User: The target is an HEPN domain-containing protein, and a 64-residue minibinder is being redesigned against it.
Target sequence: MDNSLLDYCNEMASITSSYPDLQNRNIVGRAYYHAFHHAKFHLDSRLDWIQTTTKGGVHMQLYSKLKGYDKEVSSITKLNAEKLYSKLNALKKLRTRADYKLESVITKEIANFSIEESKRISELFIEI
Starting binder, the first baseline: SVEDMSLEELAEVVKEKSKKYPDEAVRIVVEYAKVHGGSYEIIAQLIPYLSNKSLAKVLRLAFN

Predicted complex (target, then binder):
Amino acid sequence: MDNSLLDYCNEMASITSSYPDLQNRNIVGRAYYHAFHHAKFHLDSRLDWIQTTTKGGVHMQLYSKLKGYDKEVSSITKLNAEKLYSKLNALKKLRTRADYKLESVITKEIANFSIEESKRISELFIEI
Amino acid sequence: SVEDMSLEELAEVVKEKSKKYPDEAVRIVVEYAKVHGGSYEIIAQLIPYLSNKSLAKVLRLAFN
Repeated sequence: MDNSLLDYCNEMASITSSYPDLQNRNIVGRAYYHAFHHAKFHLDSRLDWIQTTTKGGVHMQLYSKLKGYDKEVSSITKLNAEKLYSKLNALKKLRTRADYKLESVITKEIANFSIEESKRISELFIEI
Repeated sequence: SVEDMSLEELAEVVKEKSKKYPDEAVRIVVEYAKVHGGSYEIIAQLIPYLSNKSLAKVLRLAFN
């Protein structure tokens, strides 16, 4: 699995920037994409859920499946699916703030949260 | 008391207080995290209800 986006996030988080809000927004966005890419790969290819009846783009299909998970059609537990949904949804919401809410500052603490949750999502899919 | 709260109950309290009483919402989340063992799972559930300012305070006070 490609980890370059997460590696980039960790590298940027260690550097003092003249534009800390912009740097943190970039980190949040890339941490989300890392987590989303890993989740899509594992759910589509390893865990027996490839399809949903939900209409919409790839993001909505993934989240609908995690939110509405039924044990009978997947090898992962309902508890793990709910945990993955919560983490991915949290990162998605932070990415939306980073992209569109210019009046709100994205702090280093928020960027670090996004990095850690993104890492845990990719680790969780490895261990399922 | 926070010892007896579920995470769902905490989320409802935070949802109710976050706009009018943001510092109280922060205090309750930090207290909850300290009592129940601070984990980012708690924070993930609460992000929809916390401003970036409140979220940053929670992360600093509960995980620092």
Everything said here about structure and binding comes from a structure prediction model, not from measurement, and real binding may differ. The first variant is Y40W/Q45R, with both replacements on the binder's third helix. How does it fare?

Reply: It is expected to be a weaker binder than the baseline, which stays as it is. Y40 lies against target F113, E116 and E117, while Q45 has only a slight contact with target S86. The variant has no reliable predicted pose, so its new contacts can't be read. Tryptophan's extra bulk may be hard to fit at 40, but the two replacements aren't separated.

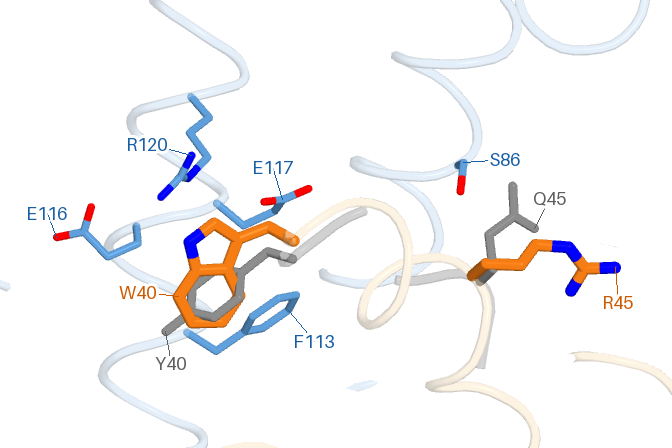
Y40W and Q45R near target S86, F113, E116, E117 and R120, with the old side chains in gray, the new ones in orange and the target's residues in blue. The close-ups each come from a single predicted structure, whose polar contacts are dashed; the text goes by what most predictions agree on, which may be fewer bonds.

User: What about E41W/L50W, on helix 3 and the loop after it?

Reply: This one is expected to be a much weaker binder, and the baseline is kept. E41 forms a salt bridge with target K87, though it also sits near the like-charged target E117. L50 uses its backbone to hydrogen-bond target R97. Tryptophan has no negative charge to offer K87, a likely part of the loss, but the predicted pose is too uncertain to show more.

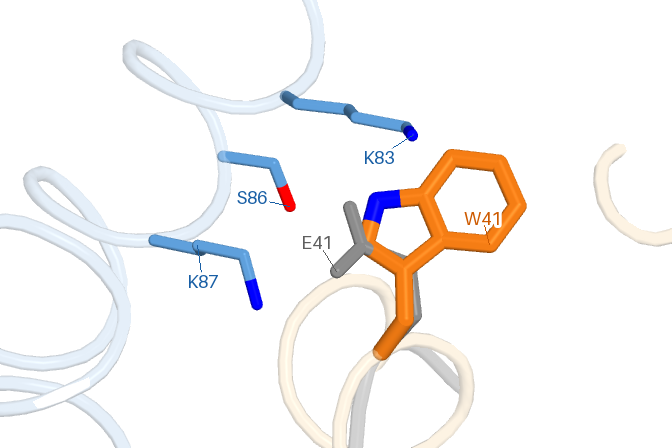
E41W beside target K83, S86 and K87.

User: Next is Y40S/A56H, which changes helix 3 and helix 4.

Reply: The variant is expected to be a much stronger binder, so it becomes the baseline. S40 gives up the tyrosine's contact with F113 and E116 but hydrogen-bonds target K87 and E117, and touches R120. H56 hydrogen-bonds target T107 and E109, where A56 only touched T107. E41 now also reaches target K83 and is no longer crowded by E117. Small and polar side chains probably suit these charged surroundings, though the gain can't be divided between the two.

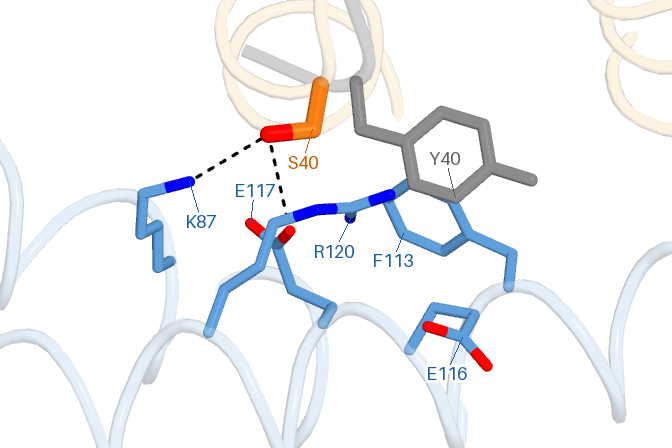
Y40S beside target K87, F113, E116, E117 and R120.

User: On that baseline, how does I47Q/P48E do?

Reply: It is expected to be a much weaker binder and isn't carried forward. I47, on helix 3, fills a greasy patch formed by target A90, L94, F113 and the carbon chain of K93, and its backbone hydrogen-bonds R97. P48 has only light contacts with N89, K93 and R97. Glutamine is a poor match for a nonpolar patch, which may explain much of the drop, but no dependable pose is predicted.

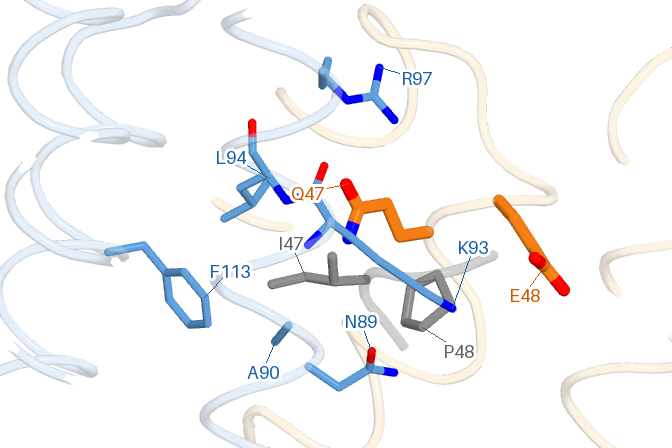
I47Q and P48E near target N89, A90, K93, L94, R97 and F113.

User: And E41H/I43R/Q45L, all on helix 3?

Reply: Again, a much weaker binder is expected, and the baseline holds. Before the change, E41 bridges target K83 and K87, I43 rests on F113, and Q45 hydrogen-bonds S86. Histidine lacks glutamate's negative charge, arginine brings charge to a nonpolar contact, and leucine can't make a side-chain hydrogen bond. Any of these could hurt, and without a trustworthy pose they can't be ranked.

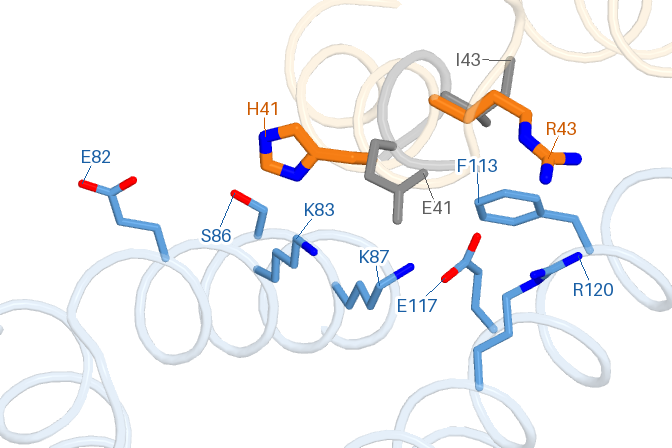
E41H and I43R near target E82, K83, S86, K87, F113, E117 and R120.

User: How about Q45H/L59A?

Reply: The prediction is a much weaker binder, so the baseline is unchanged. L59, on helix 4, covers target I110 and F113 and the edge of E109. Alanine is much smaller and would probably leave part of that surface uncovered. Q45H also puts the hydrogen bond to S86 at risk, and the uncertain pose leaves the two effects tangled.

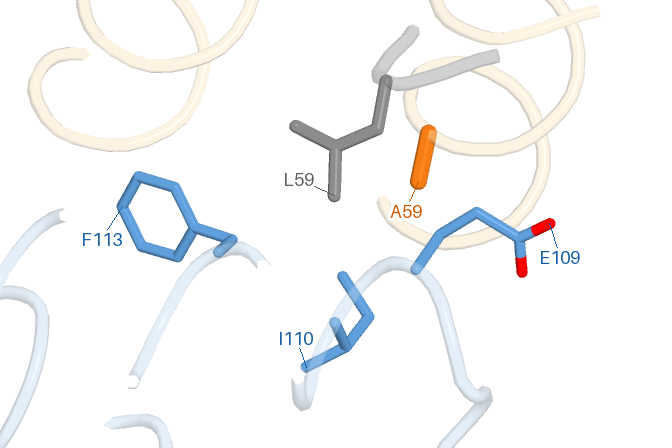
L59A beside target E109, I110 and F113.

User: Then V35A/H56T, on helix 2 and helix 4?

Reply: Little changes: it is expected to bind about as strongly as the baseline, which is retained. Residue 35 has no steady contact with the target before or after. T56 keeps the hydrogen bond to target T107 and still touches E109, but loses the hydrogen bond to E109. Q45's bond to S86 goes too. Threonine, small and polar, seems an adequate stand-in for histidine here.

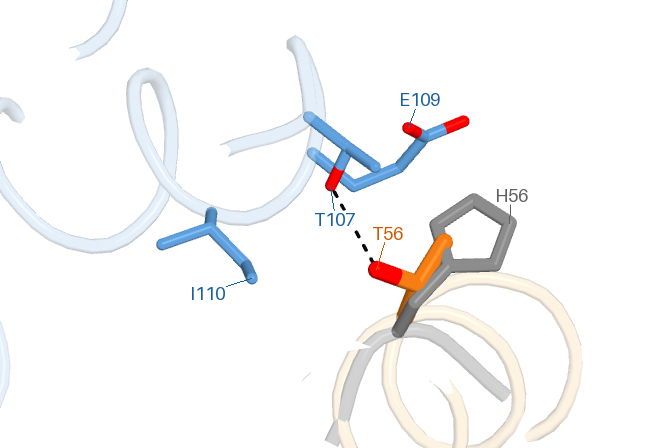
H56T, from the variant with V35A, beside target T107, E109 and I110.

User: H56T comes up again, this time in Q45R/H56T. What happens?

Reply: This pairing is expected to be a stronger binder, and it becomes the baseline. T56 again keeps T107 and drops the hydrogen bond to E109, while R45 trades Q45's hydrogen bond to S86 for a slight contact. On paper the interface loses bonds, so the contacts don't explain the gain.

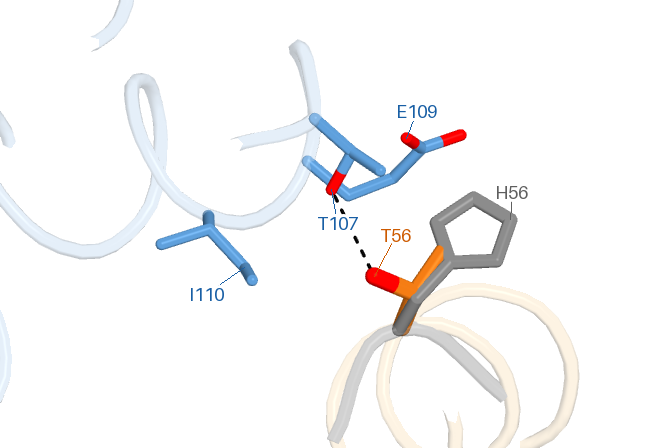
H56T, from the variant with Q45R, beside target T107, E109 and I110.

User: What does S51Q/N52W do, where the loop meets helix 4?

Reply: It is expected to be a much weaker binder, and the baseline stays. N52 hydrogen-bonds the side chain of target R97 and the backbone of V105. W52 keeps the V105 bond and touches more residues, including L94 and I106, but loses the bond to R97. The backbone bonds from I47 and L50 to R97 vanish as well. Added aromatic surface apparently doesn't make up for those polar losses, though S51Q may contribute.

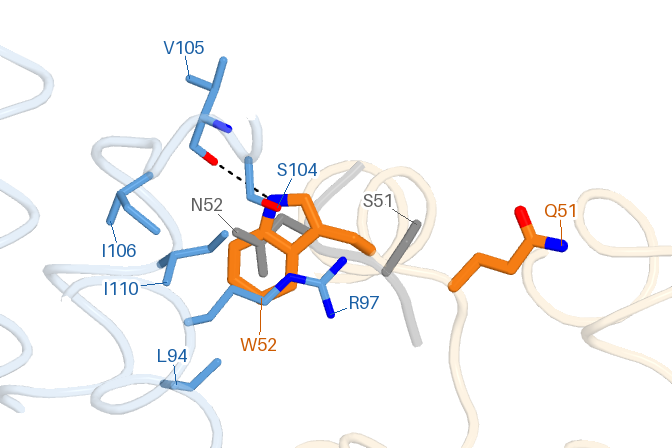
S51Q and N52W near target L94, R97, S104, V105, I106 and I110.

User: And R45K/L50K?

Reply: A much weaker binder is expected, so nothing is carried forward. The binder settles in a different pose, where K50 has lost the backbone hydrogen bond to target R97 and only grazes T107. K45 has no steady contact. Placing a positive lysine near the positive R97 is a plausible cause, but R45K changes at the same time.

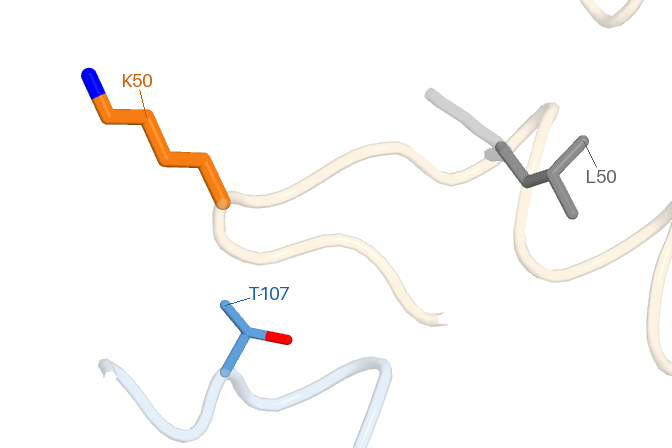
L50K near target T107, with the old binder laid onto the new pose.

User: S40D/E41D puts two aspartates side by side on helix 3. What is the effect?

Reply: The variant is expected to be a much weaker binder, and the baseline remains. The pose shifts: D40 loses S40's hydrogen bonds to target K87 and E117, and D41 loses the salt bridges to K83 and K87. I43 and I47 both come away from F113. A negative charge at 40 would probably be repelled by E117, though this pair can't show which replacement matters more.

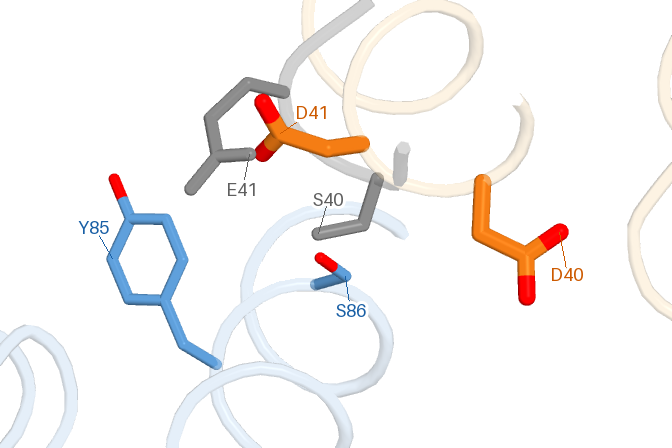
S40D and E41D near target Y85 and S86, with the old binder laid onto the new pose.

User: Now T56E/L59E, both on helix 4.

Reply: This is expected to be a much weaker binder, and it is set aside. T56 hydrogen-bonds target T107 beside E109, and L59 covers E109, I110 and F113. Two new glutamates would bring negative charge towards E109 and into a nonpolar contact, a likely reason for the loss. The pose itself is not reliable.

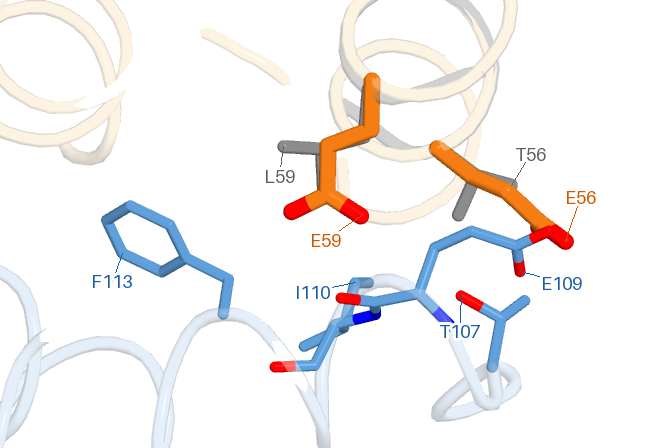
T56E and L59E near target T107, E109, I110 and F113, with the variant laid onto the earlier design's pose.

User: How does A44I/I47V compare?

Reply: It is expected to be about as strong a binder as the baseline, which is kept. I44 makes firmer contact with target S86, K87, A90 and E117. V47 keeps its backbone bond to R97 and its hold on K93 and L94, but no longer reaches A90 or F113. S40's bond to K87 and E41's salt bridge with K83 are also lost. Gains and losses may roughly cancel.

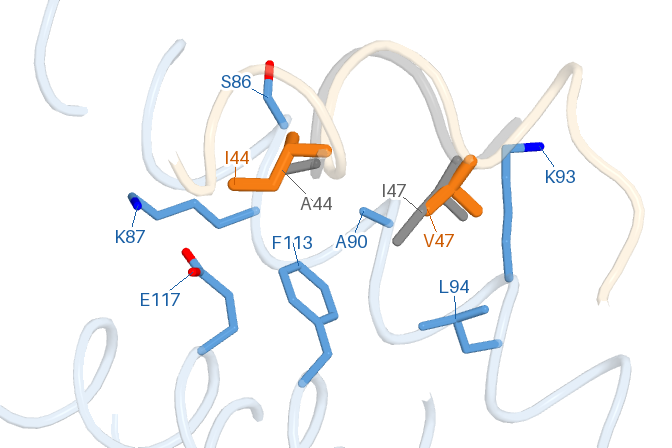
A44I and I47V near target S86, K87, A90, K93, L94, F113 and E117.

User: I47V returns in V35A/E41D/I47V. What is the result?

Reply: The prediction is a stronger binder, and this variant becomes the baseline. D41 keeps both salt bridges, to target K83 and K87. V47 keeps all of I47's contacts, including A90 and F113, and L55 now meets L94. S40 loses its hydrogen bond to K87 and its contact with R120. A35 still has no steady contact with the target. Such small shifts don't clearly account for the improvement.

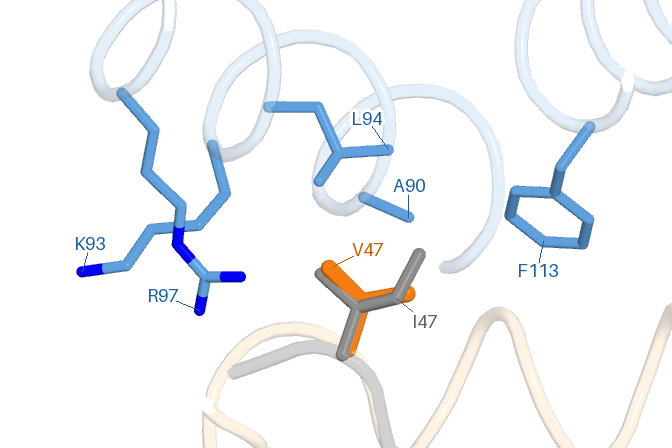
I47V beside target A90, K93, L94, R97 and F113.

User: What about D41W/R45K/L55D?

Reply: A much weaker binder is expected, and the baseline stands. D41 bridges target K83 and K87, and L55, on helix 4, lies against L94 and I110. Tryptophan removes the negative charge from the lysine pair, while aspartate puts one among nonpolar side chains. Both are probable faults, but no dependable pose separates them.

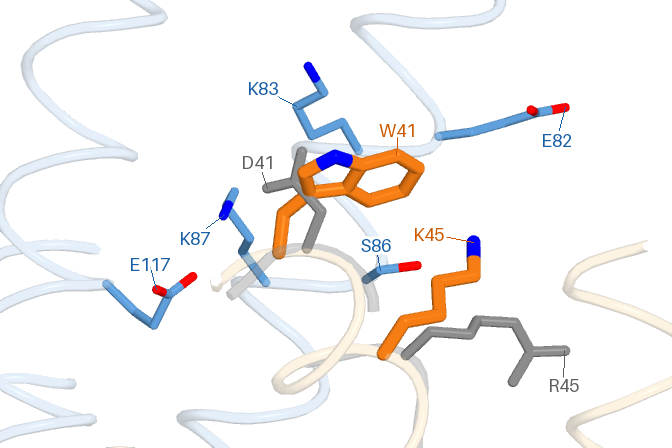
D41W and R45K near target E82, K83, S86, K87 and E117, with the variant laid onto the earlier design's pose.

User: And G38E/T56S?

Reply: It is expected to match the baseline closely, so the baseline is kept. Residue 38, in a loop, has no steady contact with the target either way. S56 keeps the hydrogen bond to target T107 but no longer touches E109. The shared hydroxyl group probably explains why serine can stand in for threonine.

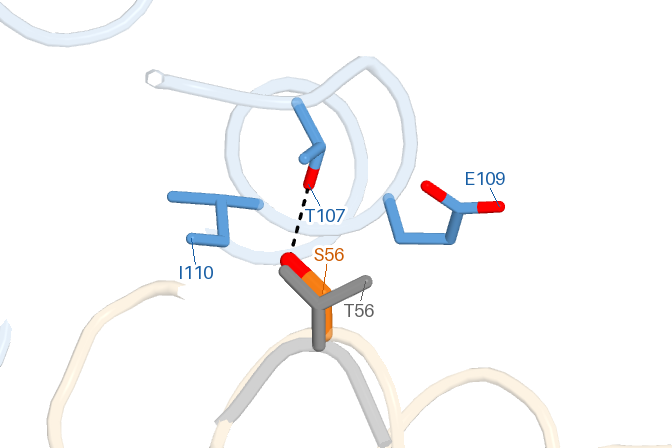
T56S, from the variant with G38E, beside target T107, E109 and I110.

User: How does D41L/L50A/N52M fare?

Reply: It is expected to be a weaker binder and isn't adopted. L41 still touches target K83 but loses both salt bridges. M52 gains contact with L94 and I106 but loses the hydrogen bonds to R97 and to the backbone of V105. A50 keeps its backbone bond to R97. Swapping charged and polar partners for greasy contact is the likely cost.

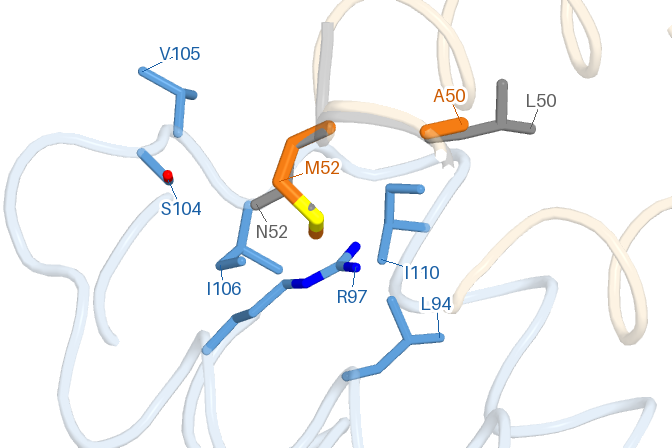
L50A and N52M near target L94, R97, S104, V105, I106 and I110.

User: And R45V/T56S?

Reply: This is expected to be a weaker binder, and the baseline stays in place. V45, like R45, has only a slight contact with target S86. S56 keeps its hydrogen bond to T107 but leaves E109, and R60 loses its salt bridge with E109. That lost charge pairing may matter, though why it breaks isn't clear.

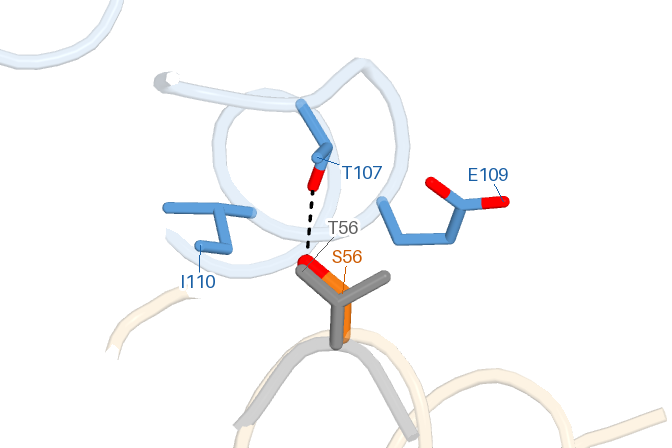
T56S, from the variant with R45V, beside target T107, E109 and I110.

User: Which design is best overall, then?

Reply: The V35A/E41D/I47V variant, which also carries Y40S, Q45R and T56 from earlier rounds. It is expected to be a much stronger binder than the starting design.
Final binder: SVEDMSLEELAEVVKEKSKKYPDEAVRIVVEYAKAHGGSSDIIARLVPYLSNKSLTKVLRLAFN

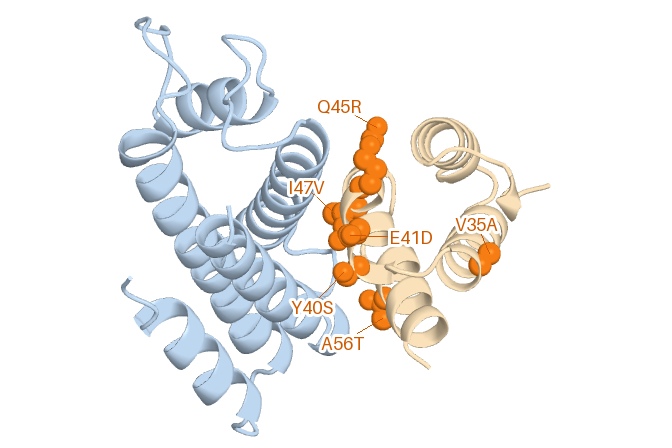
The whole final complex, with the target in pale blue, the binder in pale orange and the side chains that differ from the start as orange spheres.

User: What does this target want from a binder?

Reply: The predictions favor a nonpolar core ringed by well-placed polar and charged groups. For the core, keep I43, L55 and L59 against target L94, I110 and F113, with valine or isoleucine at 47. Every variant that put a polar or charged residue at one of these positions, or trimmed L59 to alanine, is predicted to be much weaker, though always alongside another replacement.

Around it, position 41 wants an acid facing K83 and K87. Aspartate and glutamate both serve, while tryptophan, histidine and leucine appear only in weaker variants. N52 should stay, since tryptophan and methionine both lose its bond to R97. Position 50 matters for its backbone bond to R97: alanine keeps that bond, but the variants with tryptophan or lysine there do much worse. At 56, a small hydroxyl residue that bonds T107 works well, and histidine is also tolerated. R60, never varied, pairs with E109.

Position 40 favors small, polar serine over tyrosine, tryptophan or aspartate. Arginine at 45 is part of the best design, but its slight contact doesn't explain why. Avoid extra negative charge near E109 and E117, positive charge near R97, and bulky aromatics that displace polar bonds. Most replacements came in groups, so these are leanings rather than isolated effects.